Substitutions in a minibinder against an Rha family transcriptional regulator

The target is an Rha family transcriptional regulator, or possibly one domain of it.

Target sequence: MNQVKLAIWSTAHEYKDGKNGAFRELSALMGMSEQVMRNKACPTSENSYFSPDQLLNLQNIADDYRINNAMRLAEKRAGATERGVTESLLHITSELGSMAHIISEAEADNKYTEREKSDCISQLNRIEKACEHLKLAIHQQEAGKLVRAV

Starting binder: SEEEDLKEIDQDIEEAKQLIPQLFDEDDKDFRELKRMLERAESTKDFEEKQDLLKELMKKIVYDYEKKNQ

Folding the sequences together gives this model.
């Protein structure tokens, strides 16, 4: 059982706090019978699941994106980091400095060009990746390694 | 209708009953607490109270599992 399946299950059943008739309403908005909806949301069902488009629709209707968050947390990164915790933190700080520079240039004329918007988004993606590296570095501290010589 | 609501509650109870042993070991303290909550929801006769207990149980299942797998 994985956390993505539980995220799907809880999103469907917590719609409008699970009040009377909420699941019927959600099913109708999704264009499904209640039984089809229940089968697709059930974590123990092996032969019934939502398509990617249906998962997006479910989250939009519920205004709750825990399914996307569960997928992001489960995402595996290629190449485990060899950086230590301190180095990974400094990397994040460096990427934030780059973001500040990009924003400063974009706001100089009080308008964002399409290139400037793209640069901001790309830099945010780099910051996100740097944060994932720090998480990996922290996890590696408890990987059963012998005490390192200082 | 009330008949549809009862059917939904019974289906939710059955899903929770099947799910708990797949997520938790029988000697886990979370397993025992979740089973007690399930049994209370099953035995409660007041419709509105039964639904509230079931909703609380479903949220607890998710919370306990996420905490276990941080």
């Amino acid at each position: 059982m994985n956390q993505v399946k539980l995220a799907i299950w809880s999103t469907a059943h917590e719609y409008k706090d699970g009040k009377n008739g909420a699941f019927r309403e959600l099913s109708a908005l999704m264009g499904m019978s209640e039984q089809v909806m229940r089968n697709k949301a059930c974590p123990t069902s092996e032969n019934s699941y939502f398509s990617p488009d249906q998962l997006l629709n479910l989250q939009n209707i519920a205004d709750d994106y825990r399914i996307n968050n569960a997928m992001r947390l489960a995402e595996k990164r290629a190449g485990a980091t060899e950086r230590g915790v301190t180095e990974s933190l400094l990397h994040i700080t460096s990427e934030l400095g780059s973001m500040a520079h990009i924003i400063s240039e974009a706001e100089a004329d009080n308008k964002y060009t399409e290139r400037e918007k793209s640069d901001c988004i790309s830099q945010l993606n780099r910051i996100e990746k740097a944060c994932e590296h720090l998480k990996l570095a922290i996890h590696q501290q408890e990987a059963g390694k012998l005490v390192r010589a200082v | 209708s009330e008949e549809e609501d009862l059917k939904e509650i019974d289906q939710d109870i059955e899903e929770a009953k099947q799910l708990i042993p797949q997520l938790f070991d029988e000697d886990d303290k979370d397993f025992r607490e979740l089973k007690r909550m399930l049994e209370r929801a099953e035995s409660t006769k007041d419709f509105e109270e039964k639904q509230d207990l079931l909703k609380e149980l479903m949220k607890k299942i998710v919370y306990d599992y996420e905490k276990k797998n941080q």

All structures and outcomes here are computed predictions, and none is a laboratory measurement.

Candidate 1 is Ala16 to Phe, in the binder's first helix, where the alanine has no lasting contact with the target. The substitution leaves a binder predicted to be about as good as the incumbent, the best design so far. Phe16 rests against the target's Trp9, but the binder's Val62 loses that same ring, so one contact may simply replace another. The starting design stays.

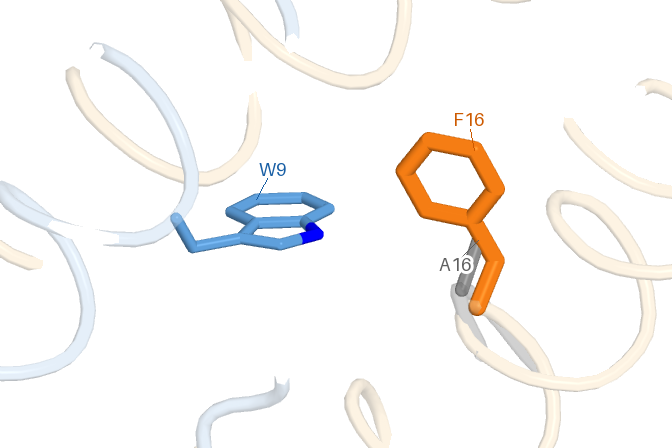
Ala16 to Phe beside the target's Trp9, with the old side chain in gray, the new one in orange and target residues in blue. Throughout, dashed lines are the polar contacts of just the one model drawn; the text goes by what most predictions agree on, which may be fewer bonds.

Candidate 2 pairs Glu8 to Trp with Glu15 to Trp, both in the first helix. Glu8 forms a salt bridge with the target's Arg24 and lies near its like-charged Glu34. Glu15 hydrogen-bonds to the target's Trp9, touches Cys42 and pairs with Arg38. Following these substitutions, the binder is expected to bind less tightly. Trp8 lies against the target's Glu34, Gln35 and Arg38, with a hydrogen bond to Glu34, while Trp15 touches Arg38 and Cys42. The lost salt bridges may outweigh the added surface, but the two substitutions cannot be judged separately here.

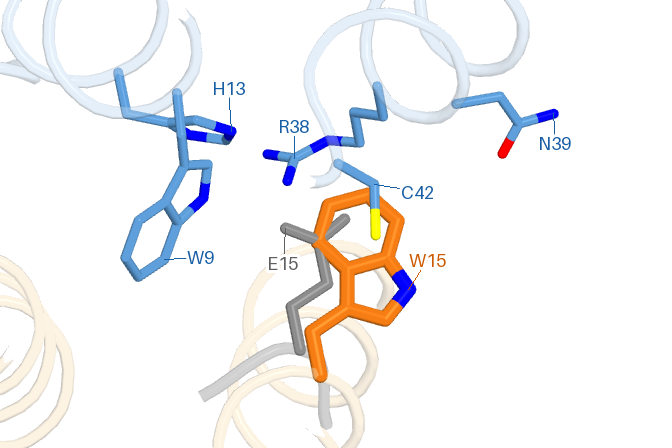
Glu15 to Trp, with the target's Trp9, His13, Arg38, Asn39 and Cys42.

Candidate 3 combines Glu4 to Ala and Leu19 to Ala, again in the first helix. Glu4 only grazes the target's Arg24, whereas Leu19 sits against its Trp9 and Pro43. This pair tends to worsen predicted binding greatly. The binder cannot be placed reliably on the target, so there are no new contacts to interpret.

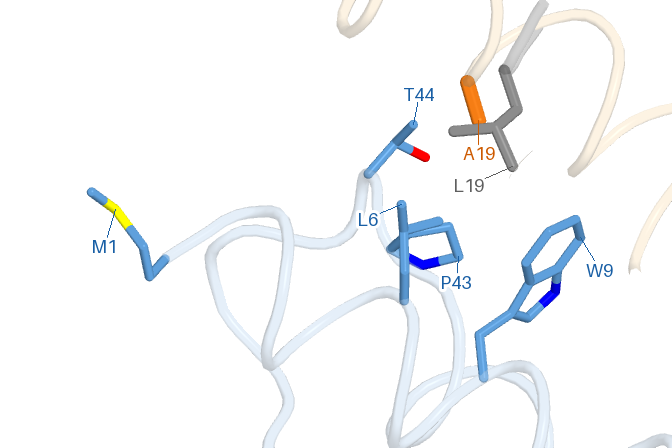
Leu19 to Ala, with the target's Met1, Leu6, Trp9, Pro43 and Thr44.

Candidate 4 is Leu19 to Ala alone, shortening the side chain that meets the target's Trp9 and Pro43. The prediction: a worse binder. Ala19 just brushes the target's Pro43 and Thr44, and the binder's Val62 also loses Trp9. In this design, a methyl group seems too small to hold the hydrophobic patch together. The loss is milder than in candidate 3, which hints that Glu4 to Ala added to the damage there.

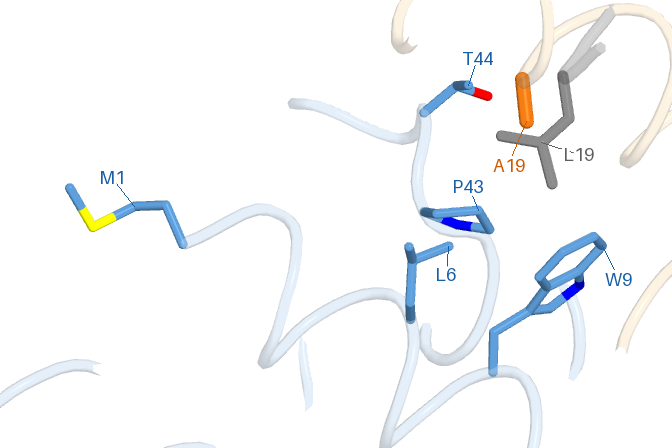
Leu19 to Ala on its own, near the target's Leu6, Trp9, Pro43 and Thr44.

Candidate 5 tries Asp5 to Asn, early in the first helix, where the aspartate forms a salt bridge with the target's Arg24. Modelled binding drops. Asn5 touches the target's Asn20 instead, and the binder's Lys59 loses contact with the target's Glu14. Asparagine is nearly the same size as aspartate but neutral, so the missing charge is the likely cause.

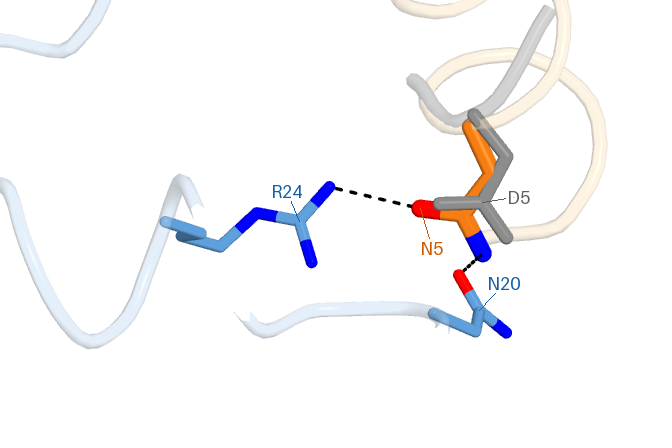
Asp5 to Asn, with the target's Asn20 and Arg24.

Candidate 6 joins Glu15 to Asp with Val62 to Glu. Glu15 reaches the target's Trp9, Arg38 and Cys42, and Val62, in the binder's third helix, leans on Trp9. The model suggests that the pair severely hinders recognition of the target. No trustworthy arrangement of the complex emerges. A shorter acid may fall short of Arg38, and a charge may be poorly tolerated against the Trp9 ring, but neither effect is isolated.

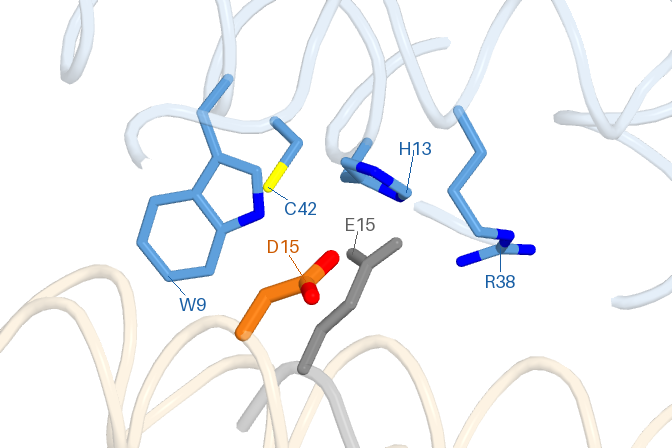
Glu15 to Asp, with the target's Trp9, His13, Arg38 and Cys42.

Candidate 7 is Glu15 to Gly, removing the side chain that bonds with the target's Trp9 and Arg38 and touches Cys42. It leaves a weaker binder in the prediction. Gly15 makes no persistent contact, although the binder's Glu8 now lies against the target's Arg38. The lost interactions probably explain the result, perhaps along with glycine's tendency to loosen a helix.

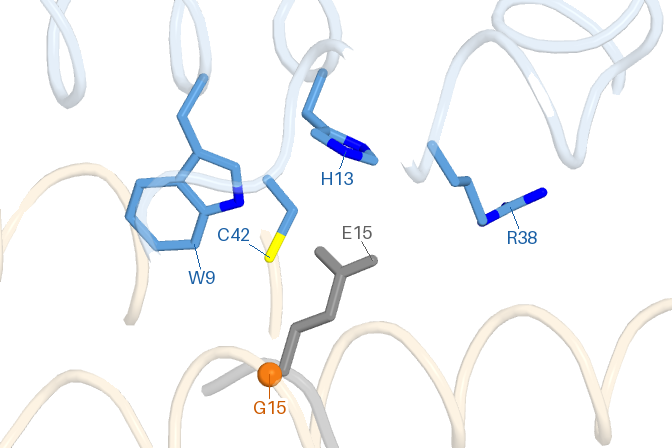
Glu15 to Gly, with the target's Trp9, His13, Arg38 and Cys42.

Candidate 8 is Glu8 to Arg, reversing a charge that pairs with the target's Arg24 and sits near its Glu34. Following this substitution, the binder is predicted to hold the target less tightly. Arg8 only skims the target's Glu34 and Arg38, and the binder's Lys55 loses the target's Asp17. The arginine seems to give up the salt bridge without gaining any substantial contact, while bringing positive charge near two target arginines.

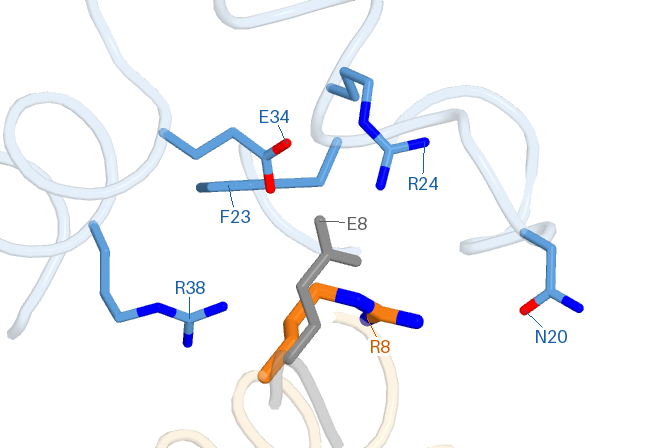
Glu8 to Arg, with the target's Asn20, Phe23, Arg24, Glu34 and Arg38.

Candidate 9 carries Gln11 to Tyr and Gln18 to Leu, both in the first helix. Gln11 hydrogen-bonds to the target's Gln35 and Arg38, while Gln18 has only a glancing contact with its Thr44. Together they tend to worsen computed binding. Tyr11 lies against Arg38 without either hydrogen bond, Leu18 finds no regular partner, and the binder's Glu15 loses its salt bridge to Arg38. Disturbed polar bonding around that arginine is a plausible cause, though the leucine may also contribute.

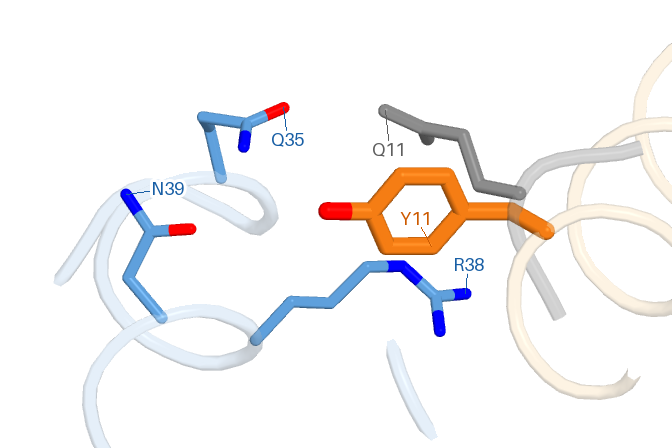
Gln11 to Tyr, with the target's Gln35, Arg38 and Asn39.

Candidate 10 is Asp12 to Gln with Leu19 to Val, also in the first helix. Asp12 makes a salt bridge with the target's Arg38, and Leu19 covers its Trp9 and Pro43. The computed result: a worse binder. Gln12 touches the target's His13 in place of Arg38. Val19 keeps the leucine's partners, but the binder's Val62 loses Trp9. Either the lost charge pair or looser hydrophobic packing could be responsible.

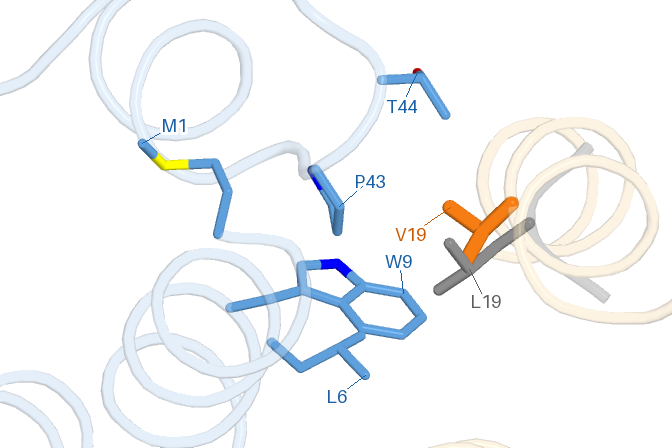
Leu19 to Val, with the target's Met1, Leu6, Trp9, Pro43 and Thr44.

Candidate 11 tries Glu66 to Asn, late in the third helix, where the glutamate makes only faint contact with the target's Gln3. Binding rises, according to the model. Asn66 is just as loosely engaged, but the binder's Leu19 gains the target's Thr44 and Val62 gains its Leu6, while Lys55 loses Asp17. The benefit may be indirect, with a small neutral residue letting the hydrophobic side chains settle closer. This candidate becomes the incumbent.

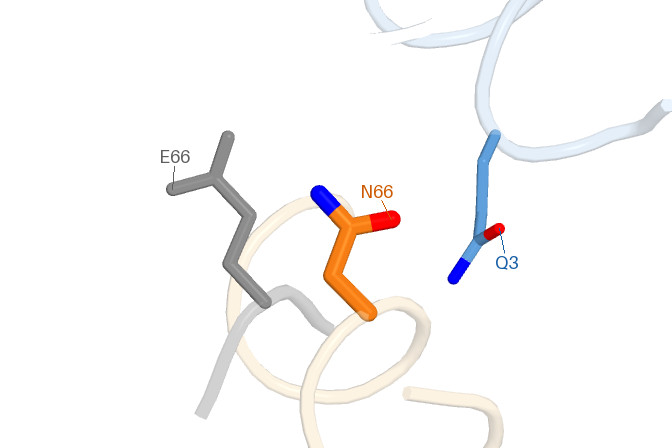
Glu66 to Asn beside the target's Gln3.

Candidate 12 brings Phe31 to Tyr and Arg40 to Glu, both in the second helix, where neither residue keeps any contact with the target. The model suggests that the pair enhances recognition. The new side chains also stay clear of the target, so contacts do not explain the gain. Both substitutions join Asn66 in the incumbent, with their separate contributions unknown.

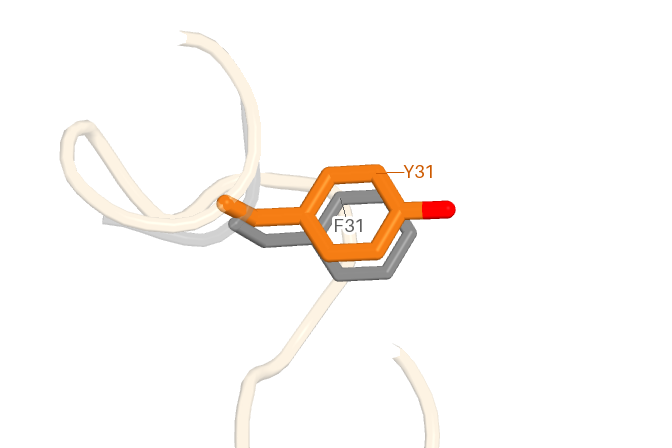
Phe31 to Tyr, with no target residue near enough to be drawn.

Candidate 13 is Glu15 to Leu, putting a hydrophobic side chain where the acid meets the target's Trp9, Arg38 and Cys42. It leaves a much weaker predicted binder. Leu15 lies against the target's Trp9, Pro43 and Thr44, and the binder's Gln18 gains a hydrogen bond to Thr44. However, the binder's Asp5 and Glu8 both lose their salt bridges to the target's Arg24. The helix appears to shift toward the hydrophobic patch, suggesting that Glu15 helps keep it aligned.

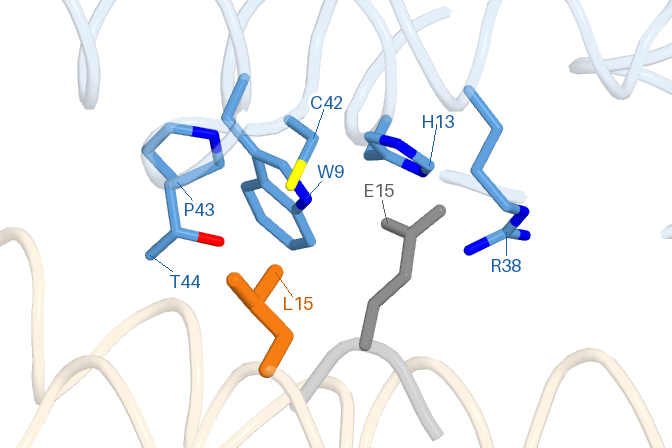
Glu15 to Leu, with the target's Trp9, His13, Arg38, Cys42, Pro43 and Thr44.

Candidate 14 is Asn66 to His, at the third-helix position that lightly brushes the target's Gln3. Following this substitution, the binder is expected to bind far less tightly. His66 hydrogen-bonds to Gln3, but the backbone hydrogen bond from the binder's Asn69 to that residue disappears. The larger ring may unseat the end of the helix, although this exchange alone hardly explains so large a loss.

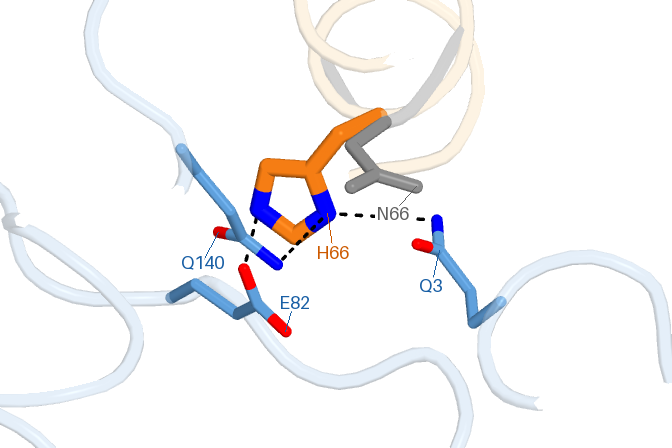
Asn66 to His, with the old binder overlaid on the new pose, near the target's Gln3, Glu82 and Gln140.

Candidate 15 is Glu8 to Trp alone. In the incumbent, Glu8 lies against the target's Arg24 and forms a salt bridge with it, while remaining near Glu34. The substitution tends to improve predicted binding. Trp8 spreads across the target's Glu34, Gln35 and Arg38. The binder's Lys55 and Lys59 gain bonds to the target's Asp17, and Gln70 reaches its His139, although Glu4 loses its salt bridge to Arg24, Gln11 its packing against Arg38 and Glu15 its hydrogen bond to Trp9. A broad neutral ring probably suits this surface because it covers long side chains without repelling Glu34. That points to Trp15 as the problem in candidate 2, though the background differs too. Trp8 is carried into the incumbent.

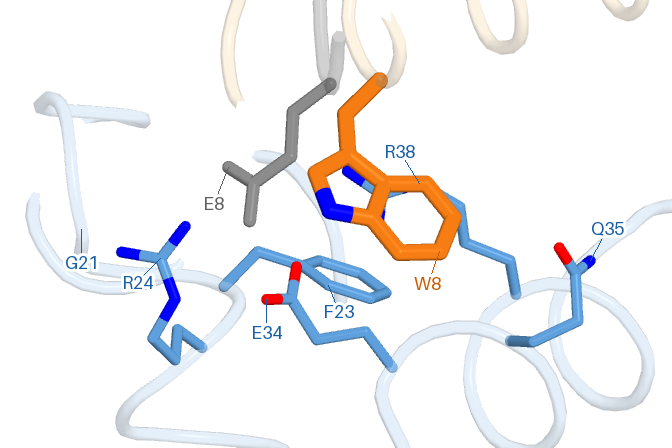
Glu8 to Trp, with the target's Gly21, Phe23, Arg24, Glu34, Gln35 and Arg38.

Candidate 16 is Leu19 to Ala in this incumbent, where the leucine contacts the target's Trp9, Pro43 and Thr44. The prediction: about the same binding. Ala19 hardly reaches Pro43 and Thr44, but the binder's Ala16 now touches Trp9, and Val62 keeps its hold on the ring. These contacts may compensate, making the leucine less necessary than in candidate 4. The incumbent stays, with Leu19.

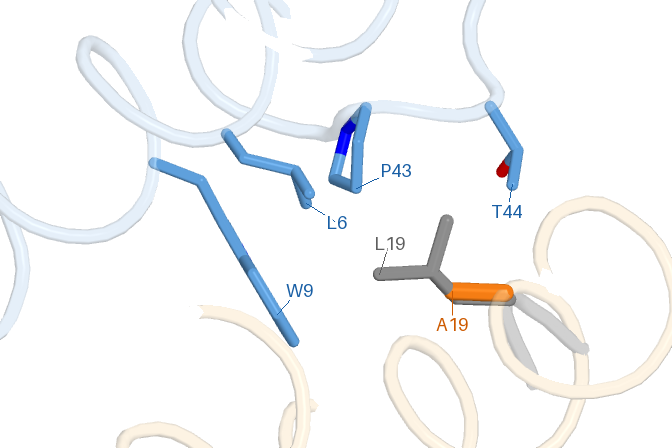
Leu19 to Ala, with the target's Leu6, Trp9, Pro43 and Thr44.

The best design overall is candidate 15, carrying Glu8 to Trp, Phe31 to Tyr, Arg40 to Glu and Glu66 to Asn. It is predicted to bind far better than the starting design, and its modelled interface is confident.

Final binder: SEEEDLKWIDQDIEEAKQLIPQLFDEDDKDYRELKRMLEEAESTKDFEEKQDLLKELMKKIVYDYNKKNQ

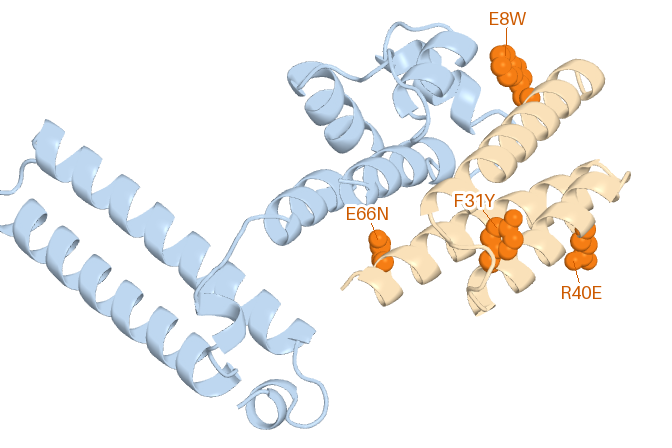
The whole final complex, with the target in pale blue, the binder in pale orange and the side chains that differ from the start as orange spheres.

The predictions favor a binder that surrounds the target's Trp9 and Leu6 with hydrophobic side chains from its first and third helices. Binder residues Leu19, Leu23, Met58, Ile61, Val62 and Tyr65 fill that role, though several are never varied. Leucine is the safer choice at 19, with alanine matching it only in the improved background.

Along the first helix, the predictions favor acids at binder positions 5 and 12, facing the target's Arg24 and Arg38, and glutamine at 11 for its Gln35. The evidence for 11 and 12 comes only from paired substitutions. Position 8 does best with a broad aromatic ring over the target's Glu34, Gln35 and Arg38. Position 15 favors glutamate, even though its only remaining contact in the final model is the target's Cys42. On the third helix, Lys55 and Lys59 complement the target's Asp17, and a small neutral asparagine is preferred at 66.

The predictions argue against neutralizing Asp5, replacing Glu15, or placing arginine at 8 or histidine at 66. A new contact seems to be worth little when it costs the binder an established one.